# Side-chain changes in an antibody Fv designed against an HPF/RaiA family protein

Target, an HPF/RaiA family ribosome-associated protein from Sphingobacteriaceae: MKIITLHSPIHIHELFNILQHKLNALFQERRQVDINFTISGHNDVIEISQHDLYDGVLFKLEIVGQELHITRNEHYVDDVNSLTVESILNDLFADVAGKRGTDLVQEG

Starting Fv: VH: QVQLVQSGAEVKKPGASVKVSCKAFGYTFTSRGIHWVRQAPGQGLEWVGWISGNLGVTNYAQKFQGRVTMTRDTSISTAYMELSRLRSDDTAVYYCARVNPKTEALEIWGQGTMVTVSS VL: DIQMTQSPSSVSASVGDRVTIACRASESVLNAVNWYQQRPGKAPQLLIYAASKLASGVPSRFSGSGSGTDFTLTINSLQPEDFATYYCQQYLGAPWTFGGGTKLEIK

This is the structural model for those sequences.
Amino acid sequence: MKIITLHSPIHIHELFNILQHKLNALFQERRQVDINFTISGHNDVIEISQHDLYDGVLFKLEIVGQELHITRNEHYVDDVNSLTVESILNDLFADVAGKRGTDLVQEG
Amino acid sequence: QVQLVQSGAEVKKPGASVKVSCKAFGYTFTSRGIHWVRQAPGQGLEWVGWISGNLGVTNYAQKFQGRVTMTRDTSISTAYMELSRLRSDDTAVYYCARVNPKTEALEIWGQGTMVTVSS
Amino acid sequence: DIQMTQSPSSVSASVGDRVTIACRASESVLNAVNWYQQRPGKAPQLLIYAASKLASGVPSRFSGSGSGTDFTLTINSLQPEDFATYYCQQYLGAPWTFGGGTKLEIK
């Protein structure tokens, strides 16, 4: 699980909107194939999946207090497409977490 | 019947542009991206770039950046590659090929379009 | 760019022979390697994807192996239709790059 400390509040719907507009386009820029991930929101949790290629949810995102929690599916830690999604999430949410002086915290 | 059919051979002068078409048959055109690969006479394969199926996202090899544009017309299931400011070393057969997202490979190829650039 | 280096550039063999073609990437490409066959005057055709998986309709005499930087294509018991040029190709990153090709000729 990755934890990003937020300097300013962000609503889960803002994260959902960012992912809906950007994730699949950024993925296809980096991985010249037509894989389109499904982004779903439920109970203030965002889930990223692609059930034609992967079993279960690849990534789960939720806001807990002032923290953005990103949980990856550990079954696919060596999969190039899962790694690419993880890299995109890290890039997108480094900007969201606070444009200045935001510390990124990883939980082992 | 899944196939890609390309436009015919072209002869161009240096400095001109060429636009090669690639018409898709036998599948939902927007479900798969199209890659462009060229082959100079007697030479190997060189990737030019691609356009994604449903999103229309493009990526071009750096050596073609600024000279190539890949587009599509989904109403007629056709992809296009336009290469501008042609020079003699652009002489090649240009292939379109469909990528399969499950294999990440170019599974279906067009027949190729010879583009000859000579003064 | 990730360079793909193929060897040999040509090989002469007889029907029934076993042939091995090597491909080396300039940096690790995991298993992100495809192999293509190109007969004279024809478009390339997919043989192997993900380094080792046979494409649909490809005879079992073809096999691929390797990961990281070193990959091989093996053709067991060559048939007359196998005399062609073979290309490896990496798809880990753009630009997608091909090996220089290996021409397989009849002895």

Numbering is sequential along each chain and follows no antibody scheme. Binder residues carry the prefix VH or VL, and all others belong to the target. Every structure and outcome here reflects a computational prediction, and none was measured in a laboratory.

The site comprised helical residues N24, A25, Q28, E29, R31, V80 and N81, with loop residues Q32 to N36, D52 and L53. In the starting design, CDR-H2 lay along the stretch from N24 to D34. Q32 was surrounded by VH H35, VH W47, VH W50 and VL W96, while CDR-H3 and the light chain met R31, V80 and N81.

## CDR-H2 and the surrounding loops

The first candidate combined VH W50→Q with VH N59→Y and was predicted to bind far more weakly than the start. The tryptophan had rested against Q28, Q32 and V33, and the asparagine had hydrogen-bonded to the E29 backbone. The candidate could not be placed reliably on the target, so its contacts were unknown. Losing a broad aromatic surface was a plausible cause, but the bulkier tyrosine may also have contributed.

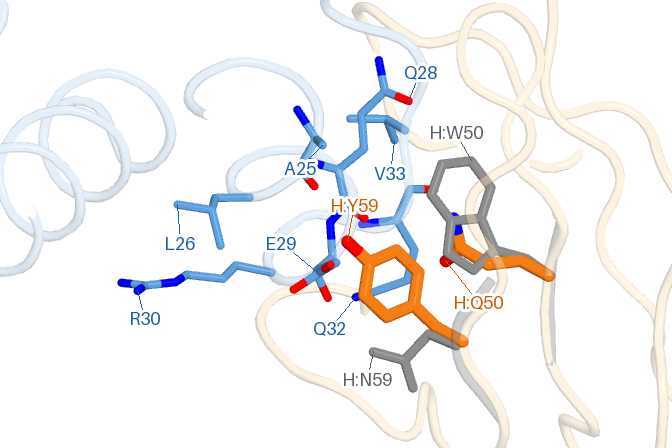
VH W50→Q and VH N59→Y laid onto the earlier pose near Q28, E29, Q32 and V33, with old side chains gray, new ones orange and target residues blue. These views use one predicted model apiece and draw its polar contacts as dashes; only those that persist from model to model count as bonds in the text.

VH N59→P alone left predicted binding about the same. Proline, which has no polar side chain, gave up the bond to the E29 backbone and only grazed E29 and Q32. The hydrogen bond from VH S52 to Q28 also disappeared. Neither bond seemed essential in this setting, and the start remained the best design so far.

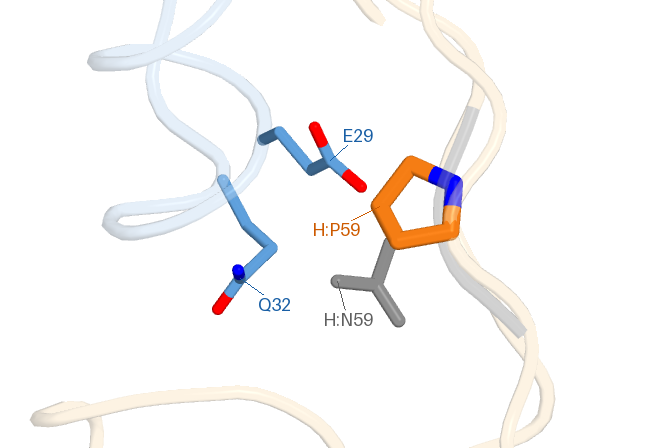
VH N59→P beside E29 and Q32.

Pairing VH R32→Y with VH N54→M made no appreciable difference to predicted binding, and the pair was not kept. The tyrosine, like the arginine, hardly reached D34. The asparagine had skirted Q28, D34 and N36, whereas methionine brushed only D34, so neither position gained a firm contact.

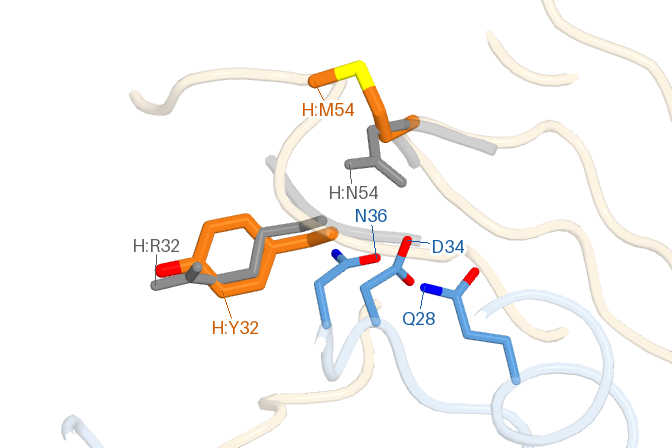
VH N54→M and VH R32→Y with Q28, D34 and N36.

With VH V57→W and VH P101→N, the Fv was expected to bind much as the start did. Valine had contacted A25, Q28 and E29, but the larger tryptophan retained only Q28. In CDR-H3, asparagine replaced a marginally engaged proline, lay against D34 and hydrogen-bonded to its backbone. VH N54 also settled against D34, while VH W47 left Q32. Gains and losses may have cancelled, and neither change was retained.

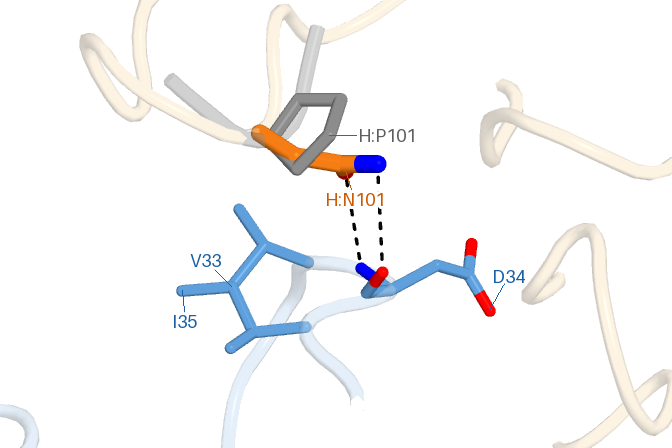
VH P101→N alongside V33, D34 and I35.

A candidate carrying VH G33→A and VL L92→F also matched the start in predicted binding and was set aside. Alanine exchanged the glycine's backbone hydrogen bond to D34 for packing against that residue, and VH N59 gained a hydrogen bond to Q32. Phenylalanine reproduced the leucine's backbone bond to R31 and its contact with V80, so the ring found no additional partner.

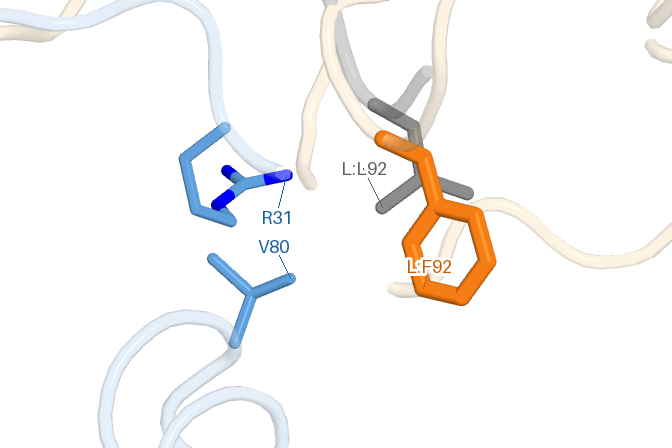
VL L92→F near R31 and V80.

VH W50→M together with VL L92→I was predicted to bind more weakly. Methionine preserved the contact with Q32 but lost Q28 and V33. Isoleucine kept the backbone bond to R31 but no longer reached V80. Both changes removed packing, so the cost could not be assigned to either. Still, both candidates that replaced VH W50 fared worse, consistent with a need for its wide, flat ring.

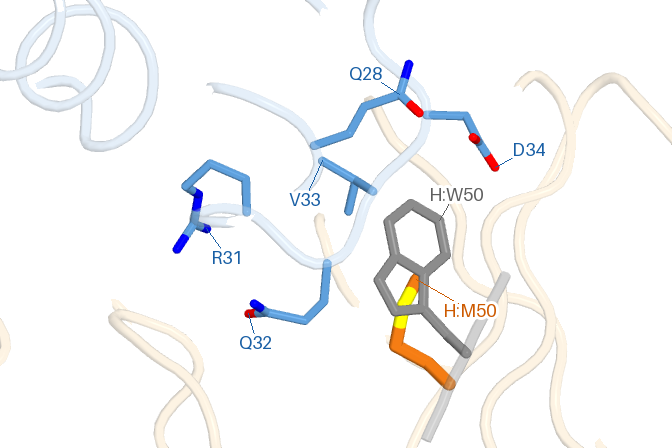
VH W50→M among Q28, Q32 and V33.

After VH G53→R, modelled binding was essentially unchanged. The backbone hydrogen bond to D34 survived, and the arginine lay against that acidic residue without forming a salt bridge. Nearby, VH S52 and VH L55 lost their contacts with Q28, and VH V57 lost E29. The long side chain may have unsettled the loop enough to offset its own contact. Glycine was retained.

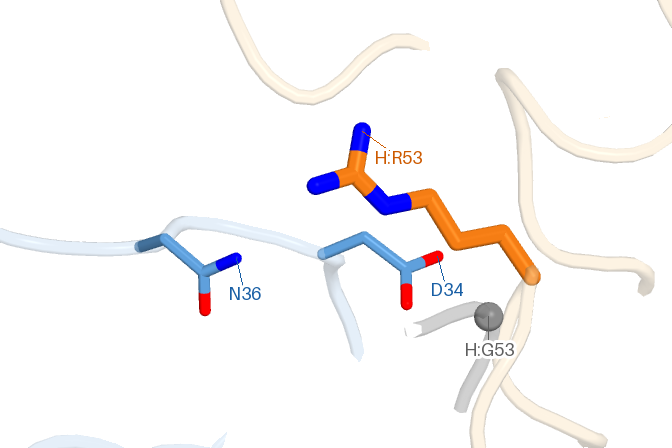
VH G53→R next to D34 and N36.

## CDR-H3 at R31 and N81

The change VH E104→Y was predicted to be roughly neutral for binding and was not carried forward. Glutamate had formed a salt bridge with R31, touched V33 and hydrogen-bonded to N81. Tyrosine hydrogen-bonded to R31 and N81 and packed against both, as well as V33 and V80. VH W50 added a bond to the Q32 backbone, and VH N59 came against Q32. The wider contact apparently made up for the lost charge pair without surpassing it.

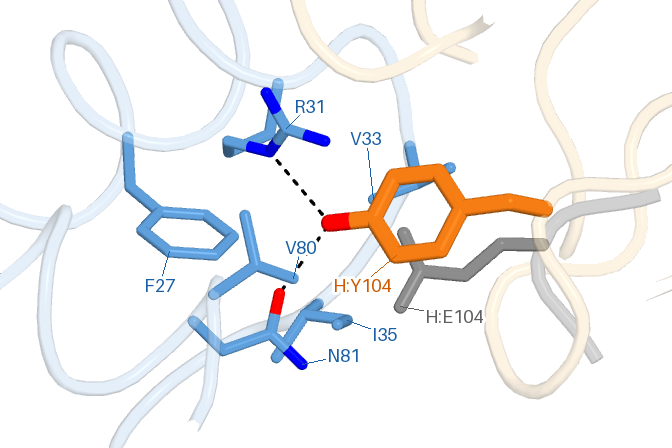
VH E104→Y with R31, V33, V80 and N81.

## The heavy chain around Q28, D34 and N36

The candidate with VH N54→S and VH N59→G was predicted to bind more tightly and became the best design so far. Where asparagine had made only glancing contact, serine hydrogen-bonded to Q28 and N36, and its backbone bonded to D34. Glycine gave up the bond to E29 and had no consistent partner. A short hydroxyl side chain plausibly fitted this polar patch better than asparagine or methionine had, although neither change was tested alone.

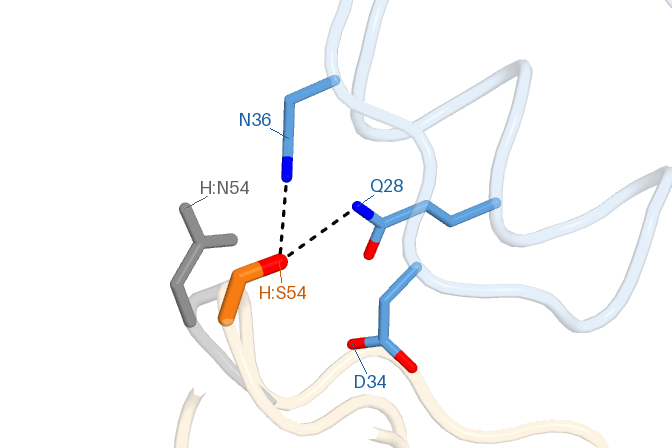
VH N54→S facing Q28, D34 and N36.

Adding VH R32→Y and VH E107→D to that design tightened predicted binding further, and both changes were kept. The contacts did not explain this result. VH position 32 still only brushed D34, neither acid at VH position 107 steadily engaged the target, and packing was lost between VH W47 and Q32 and between VL W96 and V33. The same tyrosine had earlier been part of a neutral pair, so it could not be credited alone.

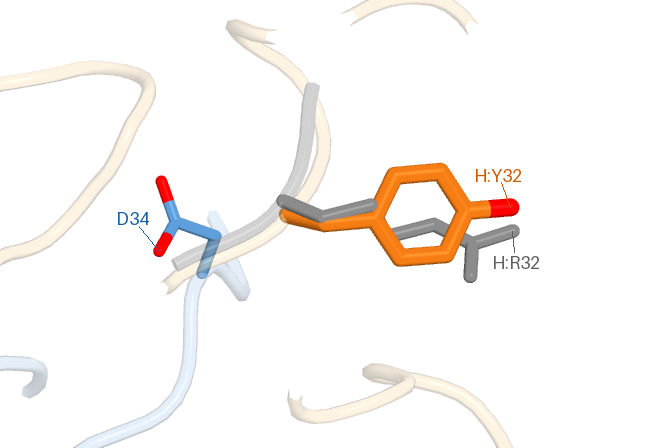
VH R32→Y beside D34.

VH S52→R weakened predicted binding relative to the best design so far. Serine had hydrogen-bonded to Q28, whereas arginine leaned on Q28 and formed a salt bridge with D34. VH P101 gained contact with I35 and L53, and VL A94 with Q32. However, VH G33 lost its backbone bond to D34, VH W50 its packing against Q28, and VH S54 its hydrogen bond to Q28. Disturbing these neighbours probably cost more than the salt bridge returned, and serine stayed.

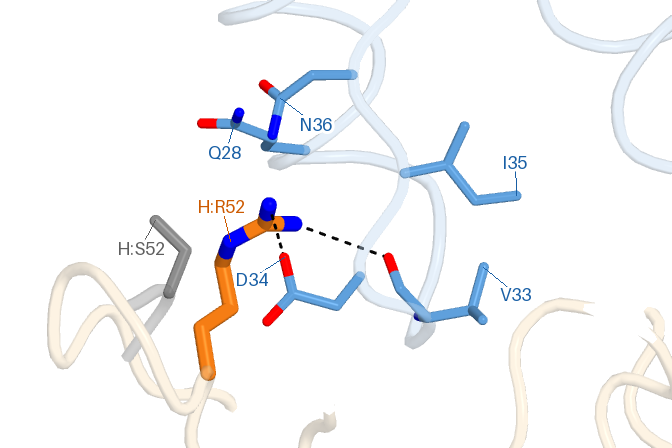
VH S52→R with Q28, D34 and N36.

## Both chains around R31, Q32 and V80

With the single change VL A32→L, the Fv was predicted to bind more tightly, making it the best design so far. Alanine had made no lasting contact with the target, but leucine reached V80. VL A94 also came against Q32, while VH G33 lost its backbone bond to D34. The gain belonged to this change alone, most likely because the longer nonpolar side chain covered hydrophobic surface on V80.

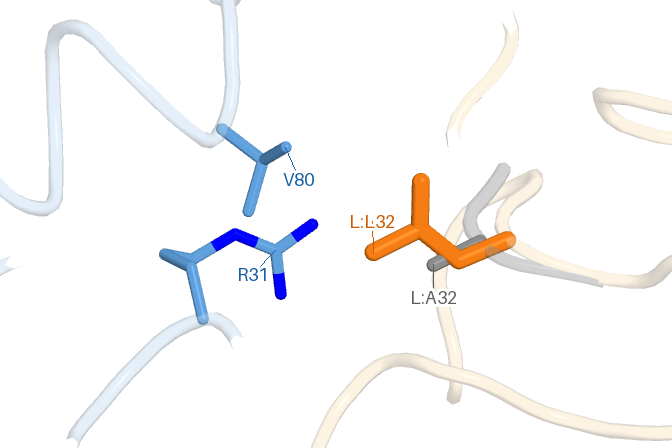
VL A32→L near R31 and V80.

Combining VH V57→I with VH E104→H left predicted binding level with that design, and neither was adopted. Isoleucine met A25, Q28 and E29 just as valine had. Histidine lost the salt bridge to R31 and the bond to N81, but it hydrogen-bonded to the R31 backbone and lay against R31 and V33. This again suggested that a negative charge was dispensable here.

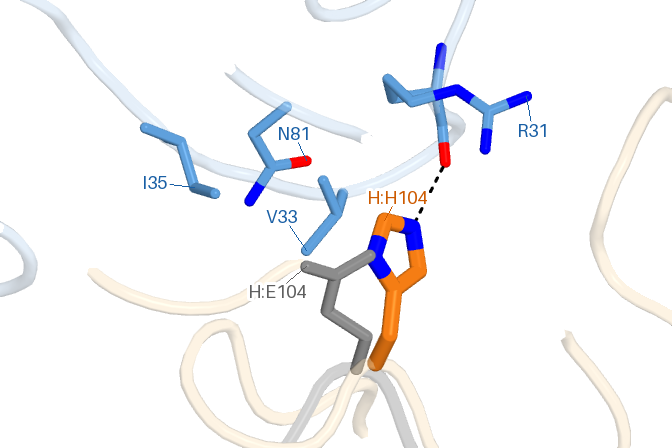
VH E104→H among R31, V33 and N81.

VH E104→Y, now made in the design carrying VL L32, again had little effect on expected binding. In place of the glutamate's salt bridge, tyrosine hydrogen-bonded to R31. It kept a bond to N81 and packed against R31, V33 and N81. VH W47 regained Q32, but VL L32 lost V80, which may have offset any benefit from the ring. Glutamate remained.

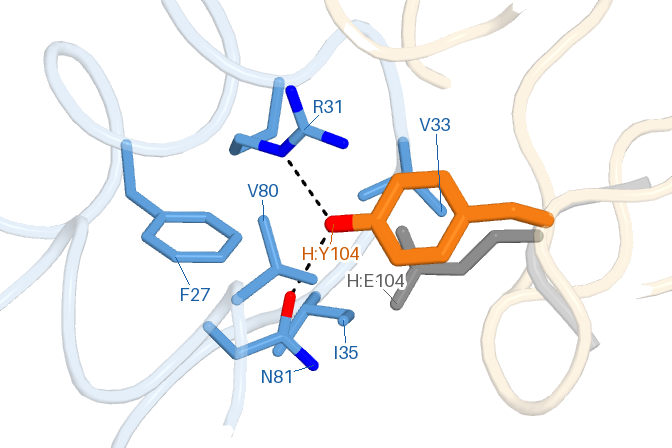
VH E104→Y alongside R31, V33, V80 and N81.

For VL A94→T, the prediction was about equal binding, so alanine was kept. Both residues rested against Q32, and the threonine hydroxyl found no hydrogen-bond partner on the target.

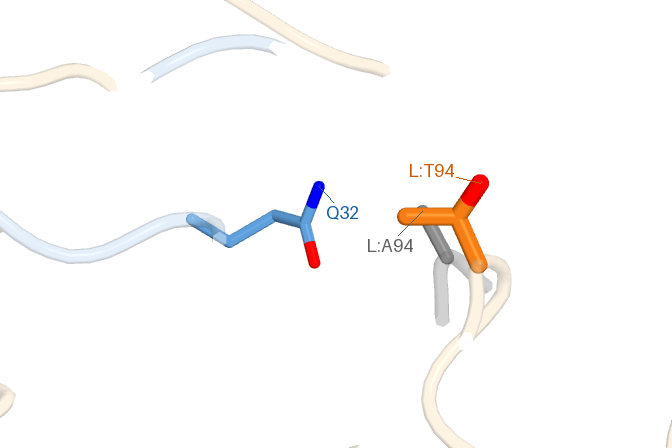
VL A94→T next to Q32.

The pairing of VH S52→R with VL A94→Y was predicted to bind far more weakly. Serine had bonded to Q28 and alanine had touched Q32, but no dependable binding geometry emerged for their replacements. Since the arginine alone had been unfavourable in an earlier design, it probably contributed. Tyrosine may have added crowding near Q32, where alanine and threonine had both fitted, though its effect was not isolated.

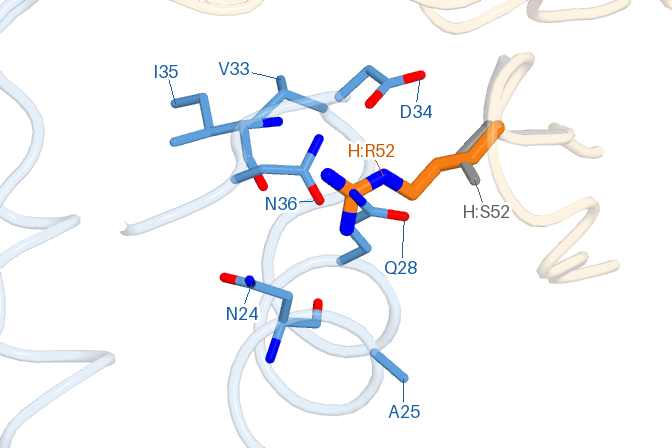
VH S52→R laid onto the earlier pose near Q28, D34 and N36.

## The interface as a whole

The best design overall: VH: QVQLVQSGAEVKKPGASVKVSCKAFGYTFTSYGIHWVRQAPGQGLEWVGWISGSLGVTGYAQKFQGRVTMTRDTSISTAYMELSRLRSDDTAVYYCARVNPKTEALDIWGQGTMVTVSS VL: DIQMTQSPSSVSASVGDRVTIACRASESVLNLVNWYQQRPGKAPQLLIYAASKLASGVPSRFSGSGSGTDFTLTINSLQPEDFATYYCQQYLGAPWTFGGGTKLEIK

It carried VH R32→Y, VH N54→S, VH N59→G, VH E107→D and VL A32→L. It was predicted to bind far more tightly than the start, and its interface was modelled with confidence.

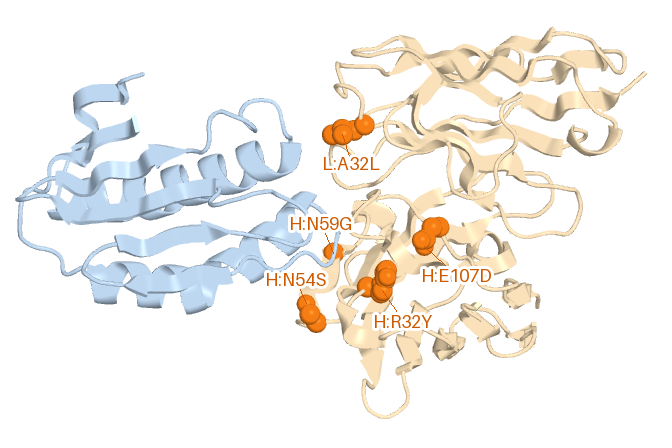
The whole final complex, with the target pale blue, the binder pale orange and side chains that differ from the start as orange spheres.

The predictions favored an aromatic surround for Q32, supplied by VH H35, VH W50 and VL W96, although only VH W50 was varied. At the polar patch of Q28, D34 and N36, they favored small hydrogen-bonding residues, namely VH S52 and VH S54. Aliphatic side chains covered the helices, with VH L55 and VH V57 along N24 to E29 and VL L32 long enough to reach V80. Facing R31, VH position 104 accepted glutamate, tyrosine or histidine, each combining polar bonding with packing. VH position 59 did not appear to need its hydrogen bond.

The predictions argued against arginine at VH position 52 and, on the evidence of paired changes only, against replacing VH W50 or placing a large ring at VL position 94. They favored extending into unused target surface over adding a salt bridge at the expense of neighbouring contacts.